Edits to a minibinder against the Dechloromonas aromatica outer-membrane lipoprotein carrier protein

The starting design was a largely helical, 79-residue minibinder that could not be placed reliably on its target, the outer-membrane lipoprotein carrier protein of Dechloromonas aromatica. All structures and binding effects here were computed, so experiments might show something different.

Target sequence: GAVDQLHDFLKNTRTLKAEFSQAVISRNGRKPQQSSGTIAISRPGKLRWEIVKPFPQLVVGDGEKIWIHDPELQQVTVRKAGQAIGSSPAALLSGNNDLEKNFTLKDAGEAEGMAWVDATPKAGDSGFEKVRLGFSGGDLRAMELFDSFGQTTQIRFSKIERNPALPAATFKFTPPAGADVVGE

Starting binder: SERVAKINRLLDRMEKRFKKNPGARSHRLFLISFRKIVDLLRKFTPEQRQRLRRILRELADISEDERARNEAYIAAAEQ

Modelled complex:
Amino acid sequence: GAVDQLHDFLKNTRTLKAEFSQAVISRNGRKPQQSSGTIAISRPGKLRWEIVKPFPQLVVGDGEKIWIHDPELQQVTVRKAGQAIGSSPAALLSGNNDLEKNFTLKDAGEAEGMAWVDATPKAGDSGFEKVRLGFSGGDLRAMELFDSFGQTTQIRFSKIERNPALPAATFKFTPPAGADVVGE
Amino acid sequence: SERVAKINRLLDRMEKRFKKNPGARSHRLFLISFRKIVDLLRKFTPEQRQRLRRILRELADISEDERARNEAYIAAAEQ
Repeated sequence: GAVDQLHDFLKNTRTLKAEFSQAVISRNGRKPQQSSGTIAISRPGKLRWEIVKPFPQLVVGDGEKIWIHDPELQQVTVRKAGQAIGSSPAALLSGNNDLEKNFTLKDAGEAEGMAWVDATPKAGDSGFEKVRLGFSGGDLRAMELFDSFGQTTQIRFSKIERNPALPAATFKFTPPAGADVVGE
Repeated sequence: SERVAKINRLLDRMEKRFKKNPGARSHRLFLISFRKIVDLLRKFTPEQRQRLRRILRELADISEDERARNEAYIAAAEQ
């Protein structure tokens, strides 16, 4: 089932590169907010999550810290890796939040040509009610995150490359001149 | 103080973003964890939190769910 596909994916995927699309859906009927970009992962703990559209935003995990950059706001937020991003897609895929240890995993049937697994946080203070992961042919194709305020984030992956060679610079971040840095 | 100045610049830039694009979302990157966002907002002065409320109320075109979430963050920081 999908739980087995998740276990196999986490066991056998050390690096990952993909494109993504994201829709944020609120229960009160506003249009979903769309975004797209790229993700790169090097397990354990390294990630690059780059939103290109509609506004540039960047998350880089270098294994020790999580850097969050909004160039339009000239803002960099920095957090220690173990504290920074909770149940976000980047944290779950990079292993910064261990899906197998910190979540109860349950097969959730088939939909949209995928086999789904529900991941419910064991700790009640994660900010998420549930995460769903969709697998097809052993590949992670989709994630859905349900937060405590009724928002759902739907993510779909394309152009998936498993275990590619990635330059070390992919996971390095230096705050640009002029940006305000907050956190730690 | 340096922190106050950094937060004022953030608020200035948020205001500019929403005036330019009222449908721009607040930063999902800050909203990784409810507790982490509340901790950030506790570094704001009361005047800076009130200014954030005005920016979100008057300039942002956001859903009622998102408005309720933003208010819950600010209210928790004021405890």

The F30H variant improved predicted binding over the start. The binder now took a defined position, with H30 in helix 2 hydrogen bonding to target Q151. Phenylalanine's ring cannot make that bond, which may explain the gain. F30H was carried forward.

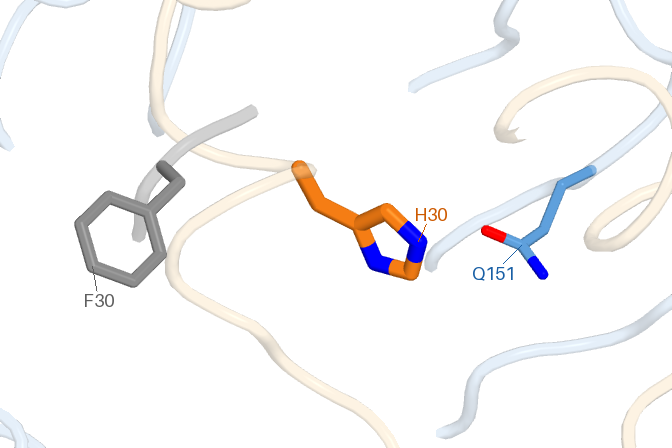
F30H near target Q151, with the old binder overlaid on the new pose, the old side chain gray, the new one orange and target residues blue. The close-ups each come from a single predicted structure, whose polar contacts are dashed; the text follows the consensus of the predictions, so the two can differ.

The R69L variant was predicted to bind less strongly than the best design so far. In helix 5, R69 had formed a salt bridge with target D147, rested against F149 and hydrogen bonded to Q151. Leucine can supply neither polar interaction, and the binder's placement became uncertain.

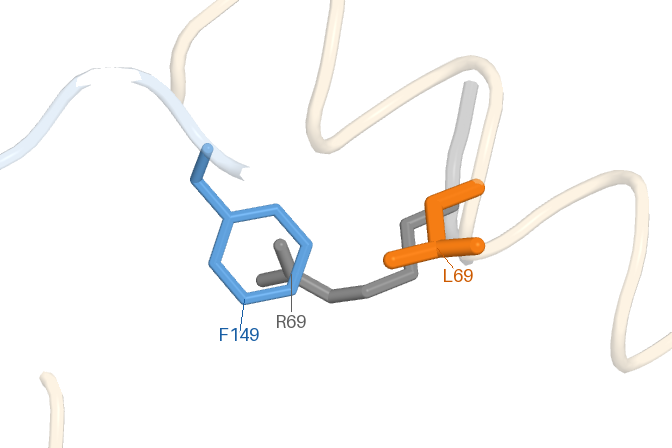
R69L near target F149, with the old binder overlaid on the new pose.

H30Y+E64S was a predicted regression. H30 had bonded to target Q151, while E64 in helix 5 only grazed target N28, and the variant had no dependable pose. Tyrosine may be too large for the histidine's site, but neither edit was tested alone.

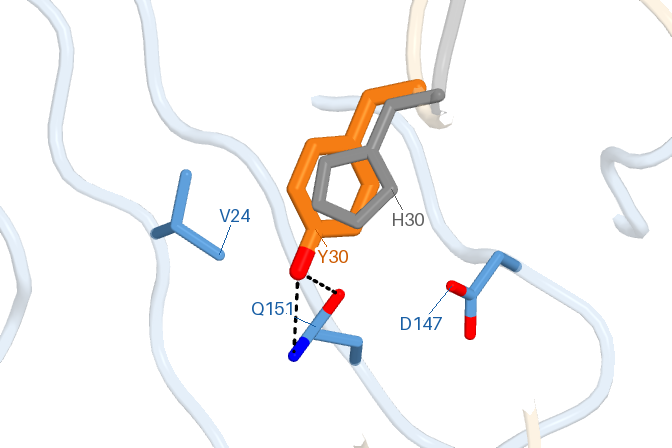
H30Y with target V24, D147 and Q151.

R13L+F34L+D65I reduced predicted binding. R13 in helix 1 had contacted target L73 and Q74 and paired with D180. F34 in helix 3 had brushed target S126 and G127, and D65 in helix 5 had held target R27 through a salt bridge and a hydrogen bond. Removing two charge pairs could explain why the binder no longer settled into place.

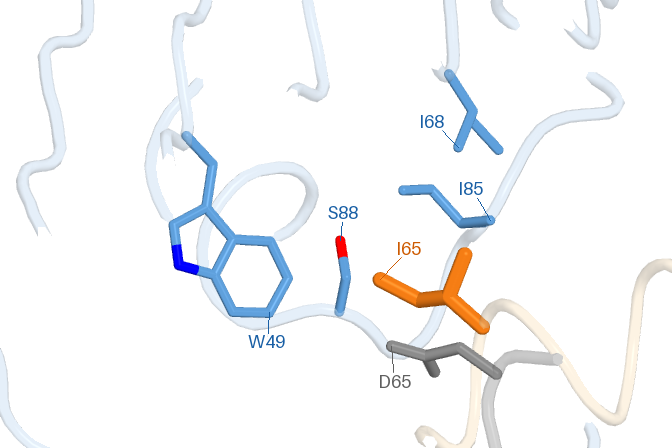
D65I with target W49, I68, I85 and S88, the old binder overlaid on the new pose.

The S26F variant was predicted to bind about as strongly as the best design so far. Neither side chain at this binder loop position kept in contact with the target. New interactions elsewhere, including a salt bridge from binder R28 to target E72, brought no net benefit, and the edit was not kept.

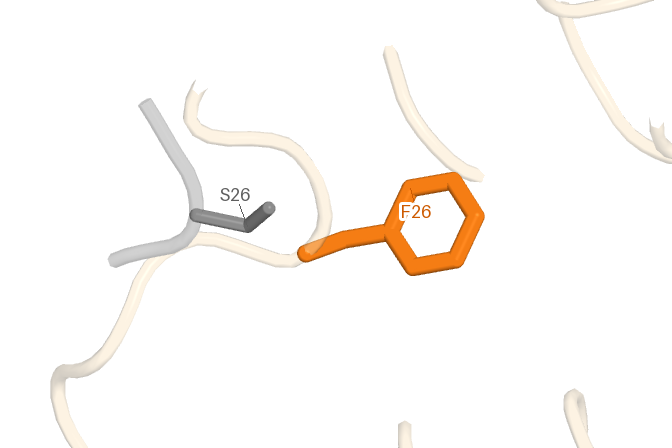
S26F, with the old binder overlaid on the new pose and no target residue near enough to draw.

L31H+D61G+S63W came out as a predicted step backward. L31 in helix 2 had lain against target W49 and S88. In a binder loop, D61 had paired with target R30, and S63 had hydrogen bonded to target S26. The pose became unreliable, and the lost hydrophobic contact, lost charge or added bulk could each be responsible.

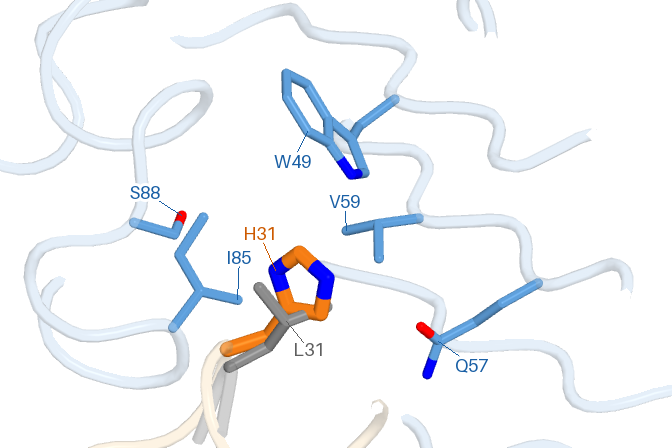
L31H with target W49, Q57, V59, I85 and S88.

I62D+R69L did essentially nothing to predicted binding and was not kept. Binder loop residue 62 went from skimming target R30 to making a backbone hydrogen bond with it, while L69 retained target F149 but lost D147 and Q151. The pose shifted, and binder R25 picked up target Q151. Since R69L alone had hurt, I62D apparently compensated.

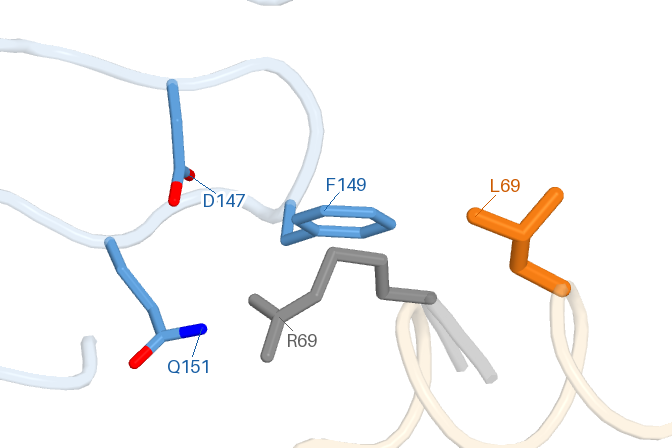
R69L with target D147, F149 and Q151.

The D65W variant was computed to bind less strongly. It replaced the aspartate that had engaged both the charge and the backbone of target R27 with a bulky, neutral ring, and no clear pose remained. This single edit suggests that a small acid suits the site.

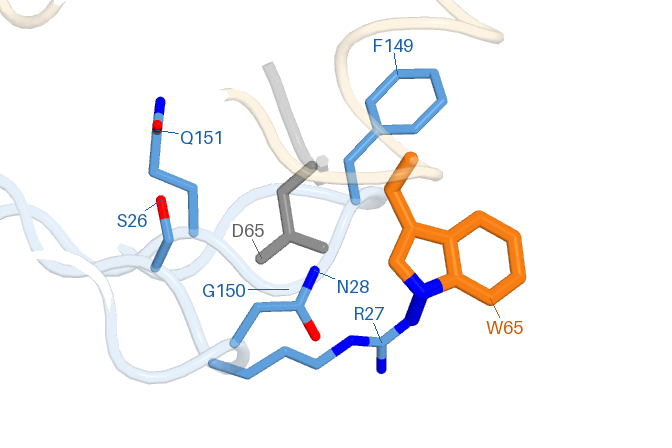
D65W with target S26, R27, N28, F149, G150 and Q151.

F34K+K36F greatly improved predicted binding. In helix 3, K36 had touched target R79 and Q83, whereas F36 lay against I68, T77, R79 and A84, a partly hydrophobic patch that plausibly suits a ring. K34 replaced a glancing contact with packing against target D125 and G127 and a backbone-to-backbone hydrogen bond to S126. Binder L29 also reached target W49. Neither edit was isolated, and both were carried forward with F30H.

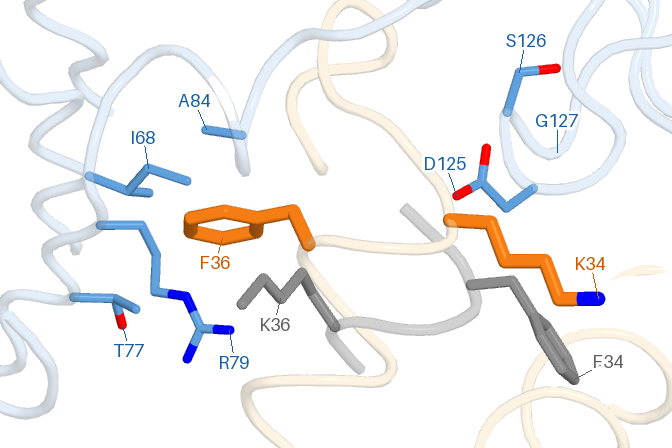
K36F and F34K with target I68, T77, R79, A84, D125, S126 and G127.

I32V registered as no predicted change from this new best design so far and was not kept. Both side chains sat against target I68 from a binder loop, so isoleucine's extra carbon seemed dispensable.

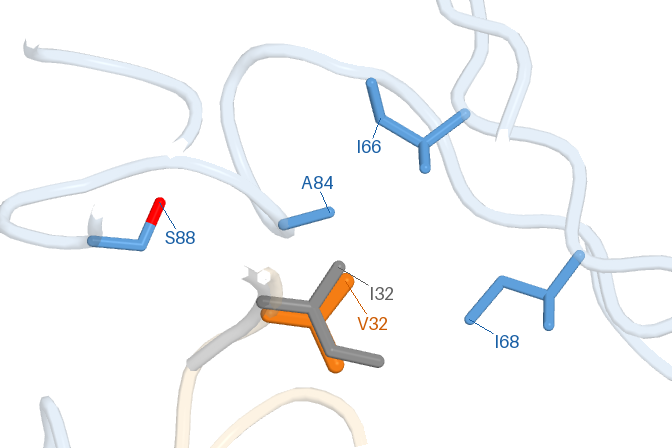
I32V with target I66, I68, A84 and S88.

R17N+R35I left predicted binding essentially unchanged. In helix 1, N17 kept the contact with target L73 but lost arginine's salt bridges to D70 and E72. In helix 3, residue 35 exchanged its salt bridge and backbone bond with target D125 for nonpolar contact with A84 and I85. The pose shifted, and the new packing may have offset the lost charges. Neither edit was retained.

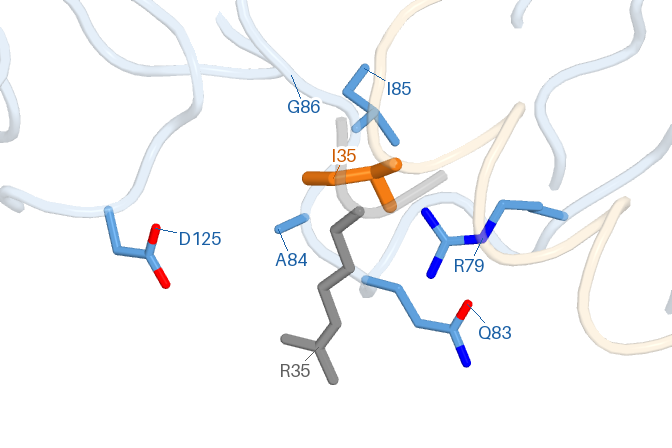
R35I with target R79, Q83, A84, I85, G86 and D125.

The G23D+S26F+S33P variant was predicted to bind about as strongly and was set aside. All three edits lay in binder loops. Residue 23 had no lasting contact either way, and F26 traded a hydrogen bond with target Q57 for contact with L73. P33 gave up serine's bond to the target A84 backbone and leaned on A84 and S88.

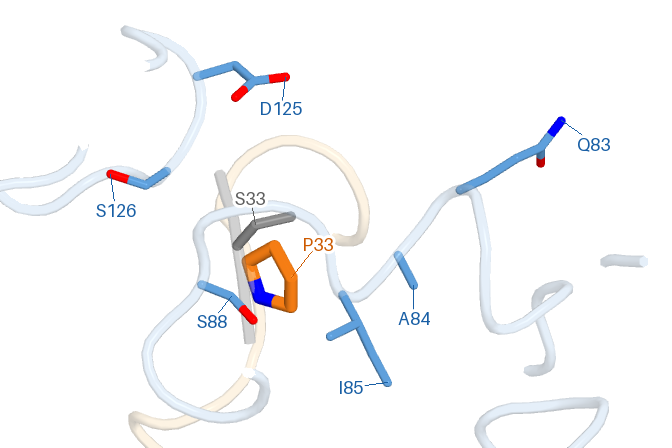
S33P with target Q83, A84, I85, S88, D125 and S126.

S26F alone, now on the design carrying F34K+K36F, again amounted to no predicted change. Binder residue 26 exchanged its hydrogen bond to target Q57 for packing against L73, apparently an even trade, and serine stayed.

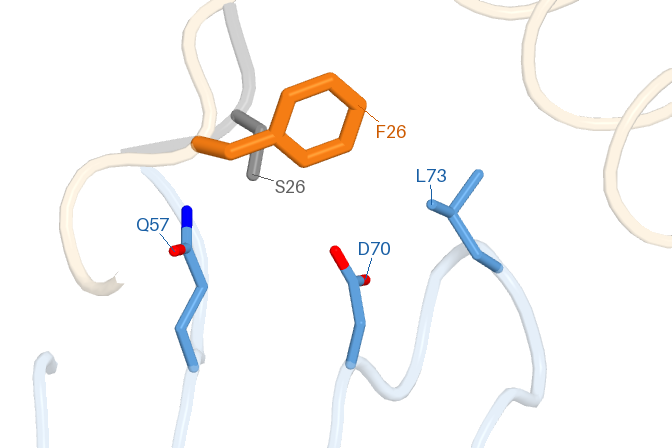
S26F with target Q57, D70 and L73.

R28V+I32V+S33P improved predicted binding. In helix 2, R28 had hardly reached target Q57, whereas V28 made a backbone hydrogen bond to it and nestled against Q57 and V59. V32 kept target I68, and P33 lay against target S88 in place of serine's bond to A84. I32V and S33P had each appeared in neutral variants, which hints at R28V, but the gain could require the combination. All three were carried forward.

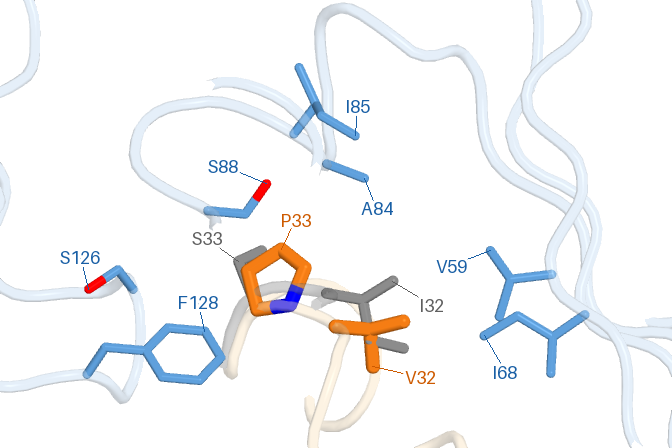
S33P and I32V with target V59, I68, A84, I85, S88, S126 and F128.

The K6R variant was computed to bind about as strongly as that design. Both basic residues, in helix 1, touched target D180 and hydrogen bonded to the V181 backbone, though arginine lost the contact with V182. The two seemed interchangeable, and lysine stayed.

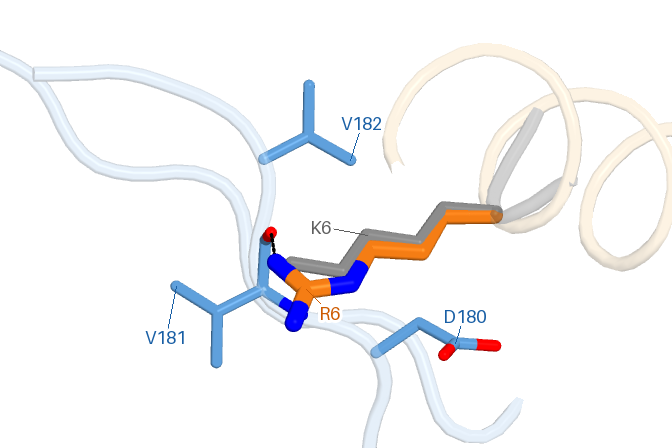
K6R with target D180, V181 and V182.

R17V+D39Y+D65Y was a large predicted regression. V17 still touched target E72 and L73 but lost the salt bridges to D70 and E72. In helix 3, Y39 lost aspartate's faint contact with target R79. Y65 left target R27, hydrogen bonding instead to D147 and Q151 and lying along F149 and G150, and the pose shifted. Because R17 had been removed before in a neutral variant, losing the R27 pairing is a plausible cause, though these edits were not separated.

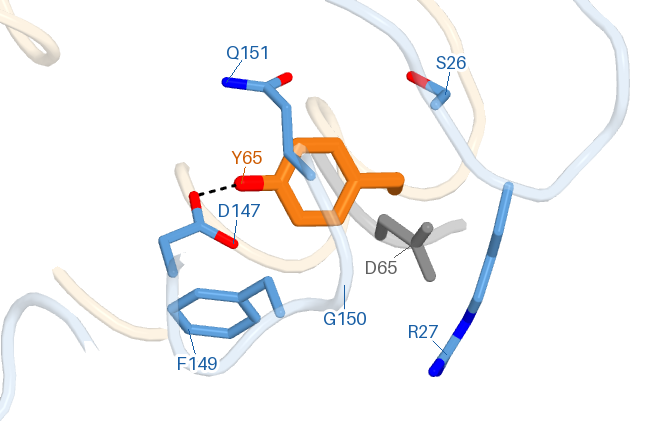
D65Y with target S26, R27, D147, F149, G150 and Q151.

The best design overall carried R28V+F30H+I32V+S33P+F34K+K36F. It had a confidently modelled interface and was predicted to bind far better than the start.

Final binder: SERVAKINRLLDRMEKRFKKNPGARSHVLHLVPKRFIVDLLRKFTPEQRQRLRRILRELADISEDERARNEAYIAAAEQ

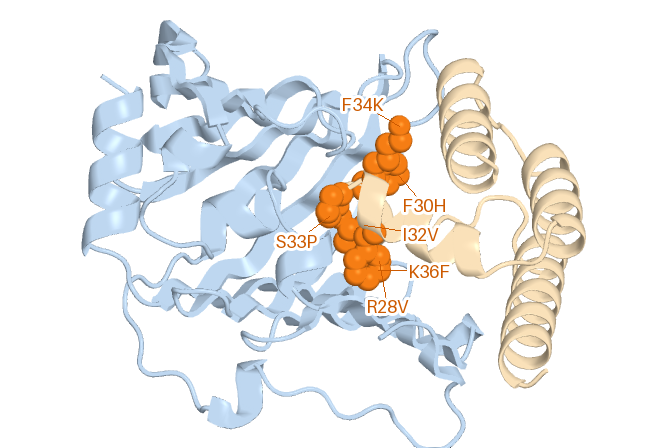
The whole final complex, with the target pale blue, the binder pale orange and side chains that differ from the start as orange spheres.

Against this target, the predictions favored a largely nonpolar center: binder V28 against target Q57 and V59, L31 against W49, valine or isoleucine at 32 against I68, P33 against S88, and F36 against I66, I68, T77 and R79. Alongside these, binder K34 followed the target loop at S126 and G127. The gains in this stretch mostly came from grouped edits, but histidine at binder position 30 beat phenylalanine by itself, although it ended up against target V24 without its earlier bond to Q151.

Around that center, the predictions favored complementary charges: binder D65 facing target R27, R69 facing D147 and F149, R9 and R13 facing D180, and R17 facing D70 and E72. They tolerated either basic residue at binder position 6 and serine or phenylalanine at 26. They argued against hydrophobic or aromatic replacements for binder D65 and against R69L on its own. Less certainly, because other edits came with them, they also disfavored H30Y, L31H and removing the charge of binder R13 or D61.